The nanobody covered a patch of the molybdopterin synthase sulfur carrier subunit made up of a strand, the loop leading into it, and a nearby helix with the loop that follows. Acidic side chains lay among aromatic and aliphatic ones across this surface. All structures and binding outcomes described here were predicted by computer, and none was measured.

Target sequence: MSINVLFFARYSEAVGWDSLEVEGDFATVEDLRKTLAADPGFEVLNETSLMCARNQELCNLDEPLQAGDEVAFFPPVTGG

Starting nanobody sequence: DVQLVESGGGLVQPGGSLRLSCAASESSFSLYNMAWYRQGPGEQRELVAVIKSDGDPDYADSVKGRFTISRDNAKNMVYLLMSNLRPEDTAVYYCNRFLGGPWGQGTQVTVSS

In silico complex, binder last:
Amino acid sequence: MSINVLFFARYSEAVGWDSLEVEGDFATVEDLRKTLAADPGFEVLNETSLMCARNQELCNLDEPLQAGDEVAFFPPVTGG
Amino acid sequence: DVQLVESGGGLVQPGGSLRLSCAASESSFSLYNMAWYRQGPGEQRELVAVIKSDGDPDYADSVKGRFTISRDNAKNMVYLLMSNLRPEDTAVYYCNRFLGGPWGQGTQVTVSS
């Protein structure tokens, strides 16, 4: 399946991508996160404070994925 | 045995162009999404560009508009055309499967005036 992945705030700066299309067999957002976090340059996705959204709705890491979904990863926002 | 061999690196002036090549020895190459990574002096390796098995490319923000990744599945080749090179592009460039696989020797690119 193909997932469109978005990175926001310092995660975008850390990985060097604002978006990336990822192919794989991902049952959940966590499967996607683990696969990316294991690749060089994506280690920031291992942070326990990581937040995610599926199709512009906040979700937990156990959120089921479908082909064509959009998943965003971002840190908690505490203001300016 | 190394399955991926990078070549085409060299010394180039800022604003110049180079084309890197990656030769894979496995016929299953066409099944994989492929990528170029780079490692600058004292830096960690980073993902530069990805090309899907169907030929659909994507790029890191720092190289978007300047680099072009392509592949020839009949020849088991991946290419990286680098244009408008800058000193910060100086690195050893590696070809690999996107999201896994062993590393080759890489090819050195040096951008210096």

Residues were numbered sequentially along each chain, not by an antibody scheme. In the starting model, the binder's framework supplied much of the interface. Its Tyr37 hydrogen-bonded to target Asp39 and, with Arg45 and Trp103, lay against target Pro40. Binder Leu47 made a backbone hydrogen bond to target Trp17 and rested on Trp17 and Phe42. Binder Ala60 also touched Trp17, while Asp61 bonded backbone to backbone with target Gly16. CDR1 and CDR2 faced the strand's Glu21 and Glu23, and CDR3 reached target Leu20, Thr35 and Asp39. Each mutant carried substitutions in the binder and was compared with the incumbent, the best design up to that point.

For binding to the target, p.Asp58Phe + p.Gly100Ala was predicted to be strongly detrimental. Asp58 in CDR2 had rested on target Trp17, and Gly100 in CDR3 had only grazed target Asp39. The mutant could not be placed reliably, so its new contacts were unknown. A bulky ring at 58 or lost backbone freedom at 100 could have been responsible.

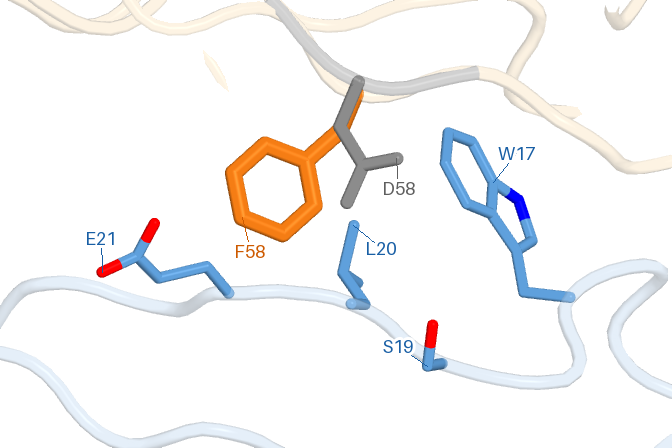
The p.Asp58Phe substitution overlaid on the earlier design's pose near target Trp17, Leu20 and Glu21, with the old side chain gray, the new one orange and target residues blue. The close-ups each come from a single predicted structure, whose polar contacts are dashed; the text counts only contacts that most of the models share.

The set p.Asp56Asn + p.Asp58Leu underperformed the incumbent in the prediction. Asn56 removed a negative charge close to target Glu21, which might have been expected to ease repulsion, and Leu58 offered a hydrocarbon side chain to target Trp17. No dependable pose emerged, however, and neither substitution could be blamed individually.

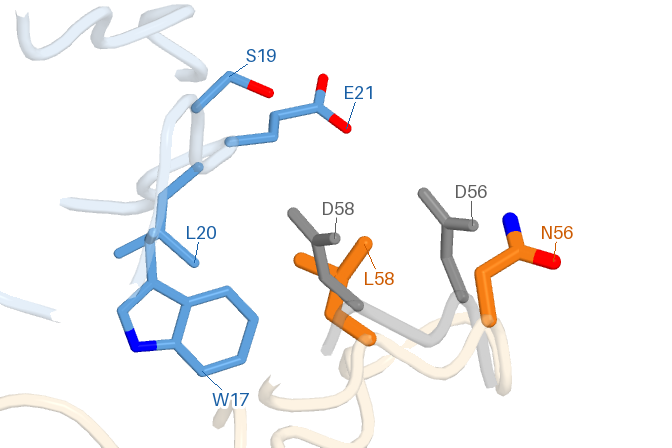
The p.Asp56Asn and p.Asp58Leu substitutions beside target Trp17, Leu20 and Glu21.

Predicted affinity after p.Phe98Tyr + p.Leu99Tyr stood far below that of the incumbent. In CDR3, Phe98 had lain against target Leu20, and Leu99 against target Thr35 and Asp39. The mutant's placement was uncertain. Both substitutions added a hydroxyl to a nonpolar side chain, and the second added considerable bulk, either of which may have fitted poorly.

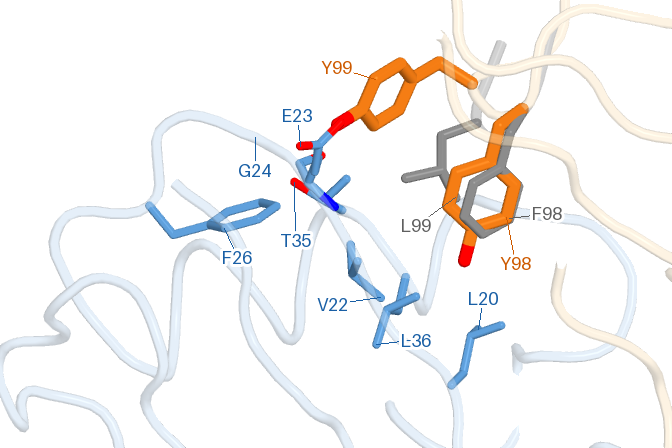
The p.Phe98Tyr and p.Leu99Tyr substitutions overlaid on the earlier pose, near target Leu20, Val22, Thr35 and Leu36.

In the model, p.Tyr59Asn appeared inconsequential for binding. This CDR2 position made only glancing contact with target Trp17 before and after, so the ring seemed to contribute little. The hydrogen bond from binder Asn33 to target Glu23 also disappeared without evident cost. The starting design remained the incumbent.

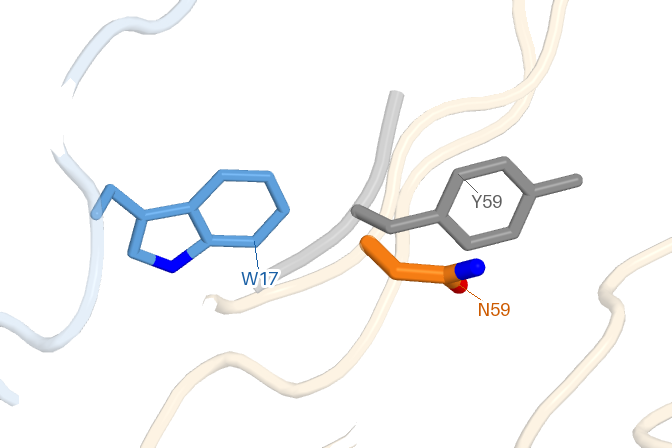
The p.Tyr59Asn substitution next to target Trp17.

For predicted binding, p.Leu99His was highly detrimental. The contacts of Leu99 with target Thr35 and Asp39 gave way to a complex with no well-defined arrangement. As the only substitution, it showed that position 99 was sensitive, perhaps because a flat, polar imidazole could not fill the space as leucine had.

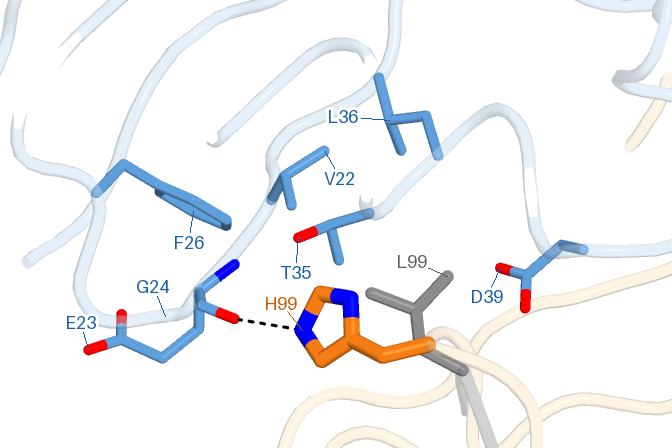
The p.Leu99His substitution among target Val22, Thr35, Leu36 and Asp39.

The pair p.Asp58Lys + p.Leu99Tyr was computed to fall short of the incumbent. A lysine beside target Trp17 brought positive charge to an acidic surface, but any benefit was hidden in a mutant that also gave up the leucine against target Thr35 and Asp39. Neither new side chain could be located with confidence.

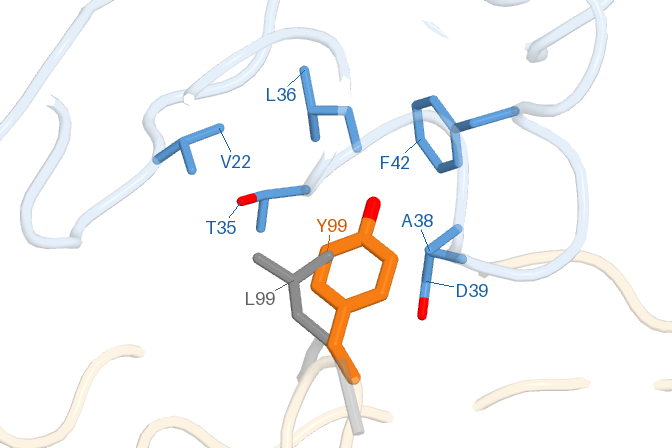
The p.Leu99Tyr substitution overlaid on the earlier pose, near target Thr35, Leu36, Asp39 and Phe42.

Modelled affinity after p.Gly100Tyr stood below that of the incumbent. Gly100 had scarcely met target Asp39, and the mutant had no trustworthy pose, so contacts did not explain the loss. Glycine permits backbone angles that other residues disfavor, and CDR3 may have relied on that freedom.

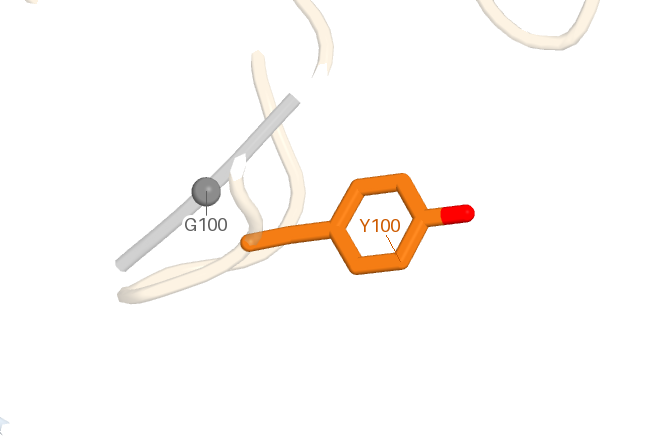
The p.Gly100Tyr substitution, with no target residue close enough to be drawn.

The substitution p.Phe98Gly appeared very damaging to predicted binding. It removed the ring that had covered target Leu20, and the model no longer settled on a complex. The likely costs were a lost hydrophobic contact and a more flexible CDR3.

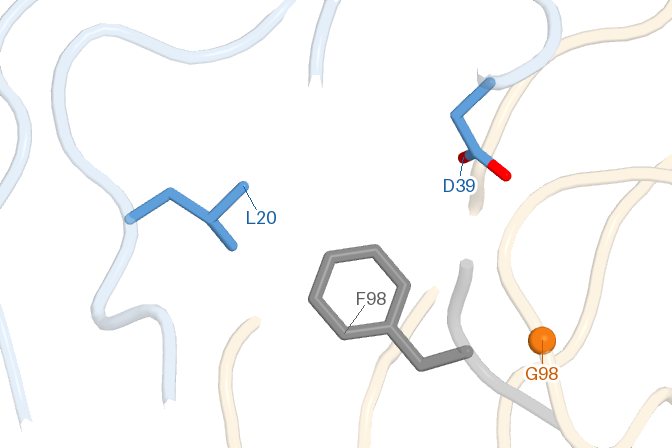
The p.Phe98Gly substitution overlaid on the earlier pose, near target Leu20 and Asp39.

For binding to the target, p.Asn33Asp was predicted to be strongly beneficial, and this mutant became the incumbent. Asn33 in CDR1 had hydrogen-bonded to target Glu23, whereas Asp33 only brushed it. Trading a hydrogen bond for an acid near another acid did not explain the gain. Elsewhere, binder Leu47 gained contact with target Leu20, and Leu99 now lay against target Leu36 and Asp39, so a small shift in seating may have improved the hydrophobic packing.

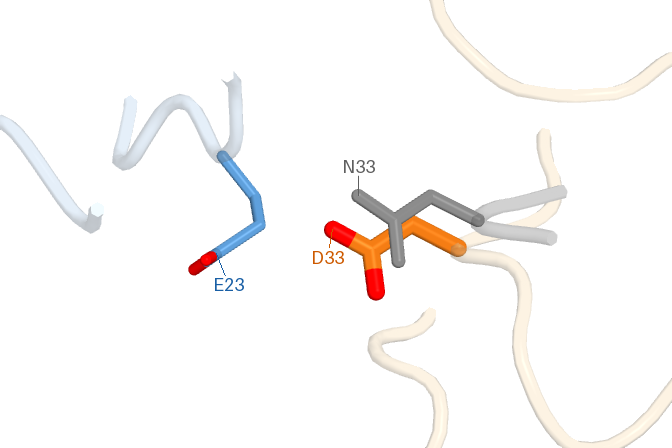
The p.Asn33Asp substitution beside target Glu23.

Made on the Asp33 design, p.Leu99Ala greatly underperformed the incumbent in the calculation. Leu99 had reached target Leu36 and Asp39, and the alanine mutant yielded no credible pose. A methyl group was probably too short to span that distance, so making the side chain smaller was no solution at this position.

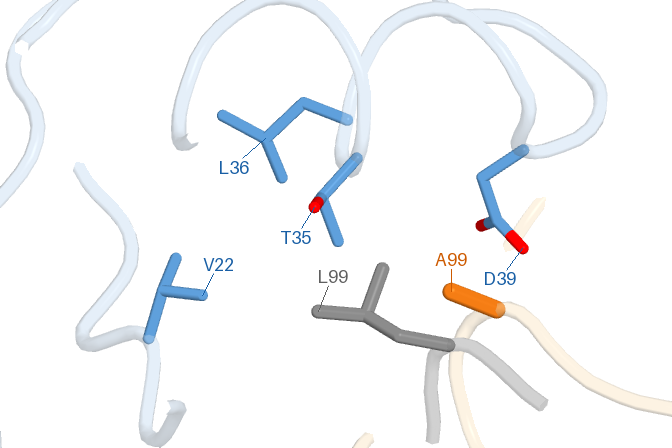
The p.Leu99Ala substitution facing target Val22, Thr35, Leu36 and Asp39.

Expected affinity after p.Tyr59Ile + p.Leu99Phe stood far below that of the incumbent. Tyr59 had been at the fringe of target Trp17, while Leu99 had fitted against target Leu36 and Asp39. The mutant's position was unresolved. Phenylalanine kept position 99 hydrophobic but changed its shape, a plausible problem that could not be separated from the change at 59.

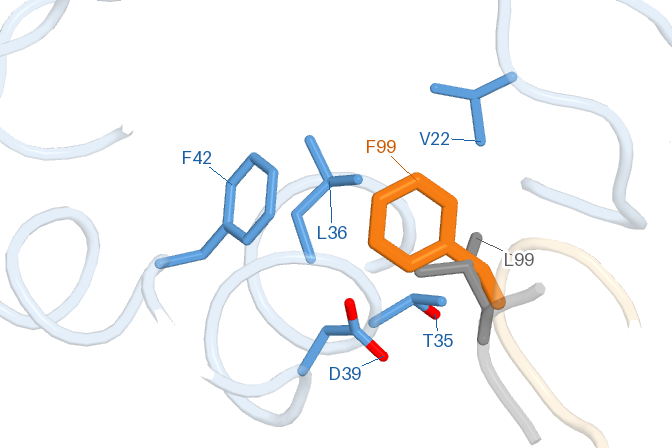
The p.Leu99Phe substitution near target Thr35, Leu36, Asp39 and Phe42.

In the prediction, p.Tyr59Pro + p.Leu99Ile appeared severely detrimental to binding. No reliable contacts replaced those with target Trp17, Leu36 and Asp39. Isoleucine has the volume of leucine but branches closer to the backbone, while proline restricts the backbone and removes its amide hydrogen. Either could have disturbed the fit.

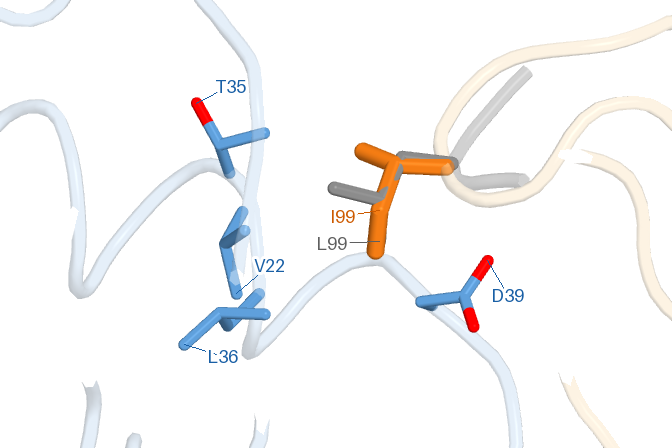
The p.Leu99Ile substitution near target Val22, Thr35, Leu36 and Asp39.

For modelled binding, p.Asp33Gly + p.Leu99Asp was highly unfavorable, and the complex was left poorly defined. The mutant removed the aspartate near target Glu23 and put a carboxylate where leucine had met target Leu36 and Asp39. Charge repulsion and lost packing at 99 were plausible causes, although giving up Asp33 may also have mattered.

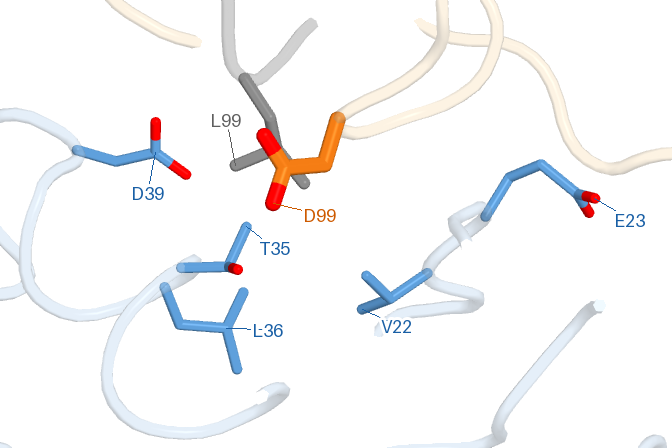
The p.Leu99Asp substitution near target Glu23, Thr35, Leu36 and Asp39.

On its own, p.Tyr59Ile was predicted to underperform the incumbent. Like tyrosine, Ile59 hardly touched target Trp17, but the backbone hydrogen bond between binder Leu47 and Trp17 was lost. Since asparagine had been tolerated, isoleucine's branching may have disturbed the neighboring framework. The loss was smaller than with p.Tyr59Ile + p.Leu99Phe, suggesting that Phe99 had added a cost of its own.

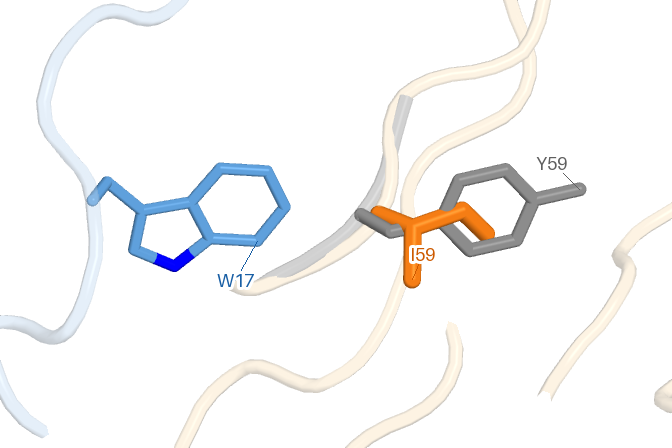
The p.Tyr59Ile substitution next to target Trp17.

Predicted affinity after p.Lys52His + p.Asp58Gln stood above that of the incumbent, and both substitutions were carried forward. In CDR2, Lys52 had lain against target Glu21, and His52 kept that contact while adding a hydrogen bond to the Glu21 backbone. Where Asp58 had met only target Trp17, Gln58 also reached Leu20 and Glu21 and bonded to the Glu21 backbone as well. Neutral polar side chains seemed to suit the strand's available backbone groups, though the credit could not be divided.

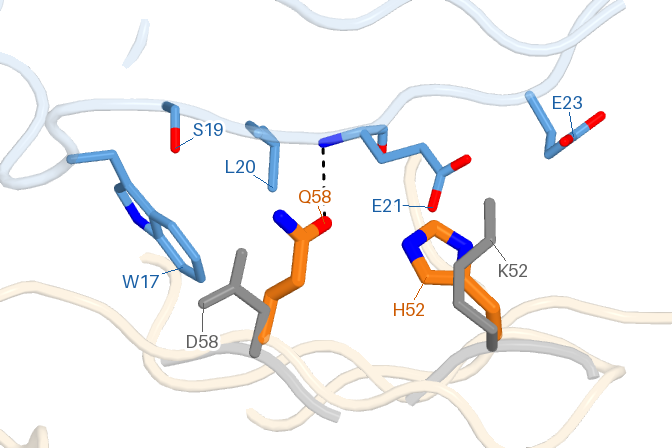
The p.Lys52His and p.Asp58Gln substitutions along target Trp17, Leu20, Glu21 and Glu23.

The combination p.Ser28Asn + p.His52Leu appeared beneficial to computed binding and gave the next incumbent. Position 28 in CDR1 had no persistent target contact with either residue. Leu52 gave up histidine's backbone hydrogen bond but lay across both target Glu21 and Glu23, presumably against their nonpolar stems. Binder Asp33 now sat close to the like charge of Glu23. Broader packing at 52 was the more visible explanation, but an indirect effect of Asn28 was not excluded.

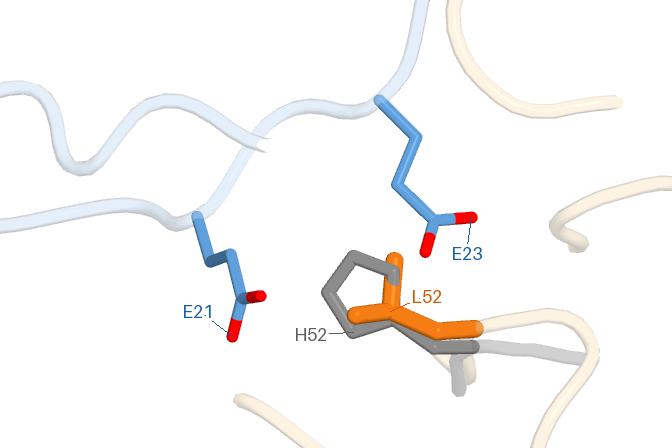
The p.His52Leu substitution beside target Glu21 and Glu23.

For binding to the target, p.Tyr59Phe was predicted to be neutral, and it was not kept. Removing the hydroxyl left the same marginal contact with target Trp17. This agreed with the asparagine mutant in suggesting that the side chain did little directly at the interface.

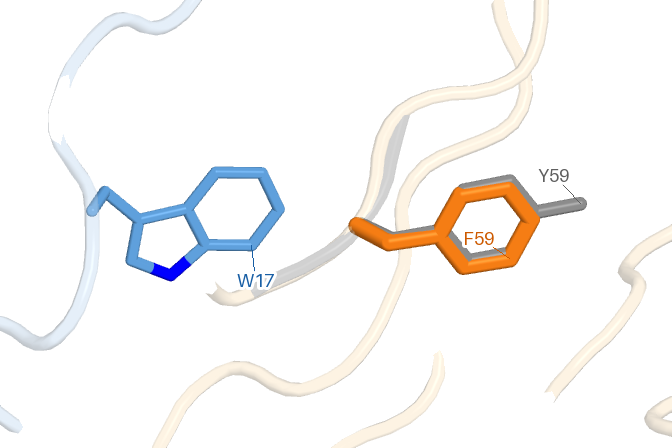
The p.Tyr59Phe substitution next to target Trp17.

The set p.Asp33Gly + p.Leu99Tyr ranked behind the incumbent in predicted binding. Gly33 replaced the close approach of like charges with a backbone hydrogen bond to target Glu23, and binder Ser53 also bonded to Glu23. Tyr99 kept leucine's contacts with target Thr35 and Asp39, added Phe26 and Leu36, and bonded to the Glu23 backbone. Binder Asp61, however, lost its contact with target Trp17. The added contacts did not account for the decline, though the binder may have been drawn away from Trp17.

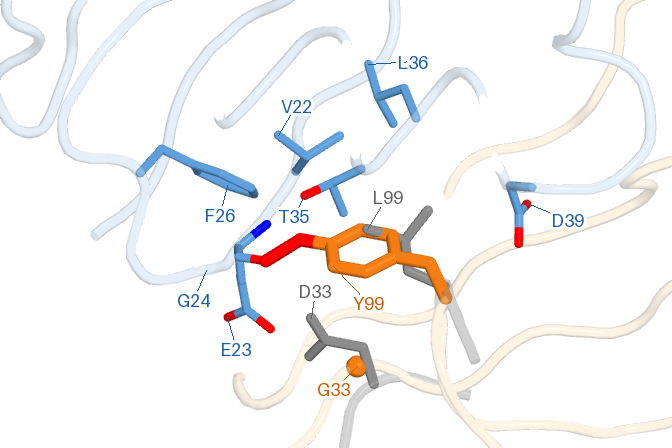
The p.Asp33Gly and p.Leu99Tyr substitutions near target Glu23, Phe26, Thr35, Leu36 and Asp39.

Computed affinity after p.Leu99Tyr alone stood below that of the incumbent. Tyr99 retained contact with target Thr35 and Asp39, reached Val22 and hydrogen-bonded to the Glu23 backbone, while binder Ser53 again bonded to Glu23. The tyrosine was thus enough to cause a decline without Gly33. Its contacts gave no clear reason, but together with the histidine and alanine results it suggested a site suited to leucine's size and shape.

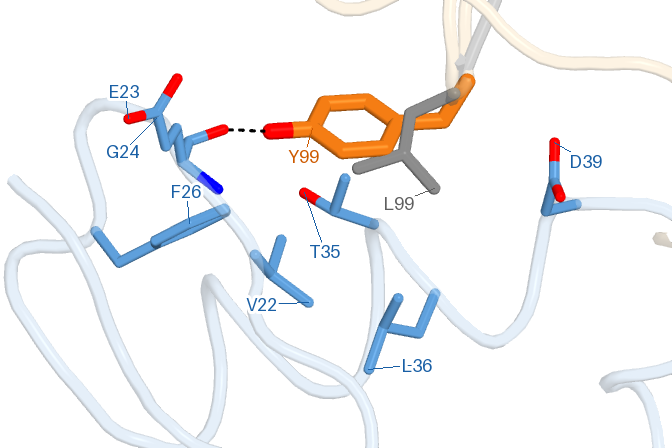
The p.Leu99Tyr substitution among target Val22, Glu23, Thr35 and Asp39.

The best design overall carried p.Ser28Asn + p.Asn33Asp + p.Lys52Leu + p.Asp58Gln. It was predicted to bind far better than the starting nanobody, and its interface was modelled with confidence.

Final nanobody sequence: DVQLVESGGGLVQPGGSLRLSCAASESNFSLYDMAWYRQGPGEQRELVAVILSDGDPQYADSVKGRFTISRDNAKNMVYLLMSNLRPEDTAVYYCNRFLGGPWGQGTQVTVSS

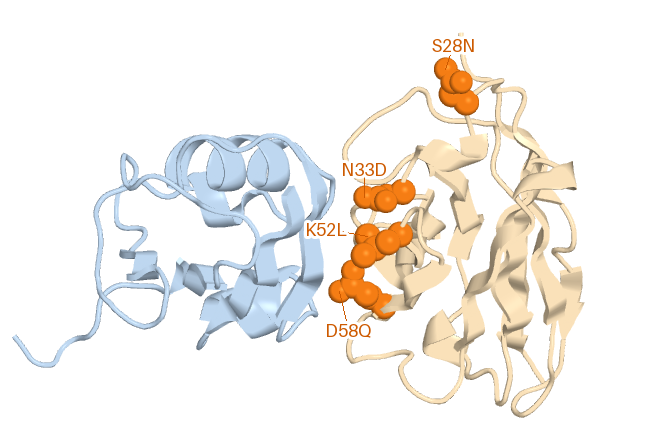
The whole final complex, with the target pale blue, the binder pale orange and the side chains that differ from the start shown as orange spheres.

The predictions favored a binder that kept its framework against the target's loops: Tyr37, Arg45 and Trp103 around target Asp39 and Pro40, and Leu47, Ala60 and Asp61 around target Gly16, Trp17 and Phe42. These binder positions were never varied, so their importance was inferred from contacts. In CDR3, the preference was for Phe98 over target Leu20, Leu99 against target Thr35 and Asp39, and glycine at 100. Every mutant that altered one of these three fared worse, and leucine's replacement by smaller, polar or aromatic residues was particularly to be avoided.

Along the target's strand, the predictions favored an aliphatic leucine at 52 across Glu21 and Glu23 and a neutral glutamine at 58 able to reach the Glu21 backbone, although each was introduced with another substitution. Aspartate at 33 gave the one large gain from a single change, despite lying near target Glu23. Position 59 tolerated asparagine or phenylalanine but not isoleucine. On this surface, neither removing like charges nor adding hydrogen bonds was enough to ensure better predicted binding when the same mutant disturbed the existing packing.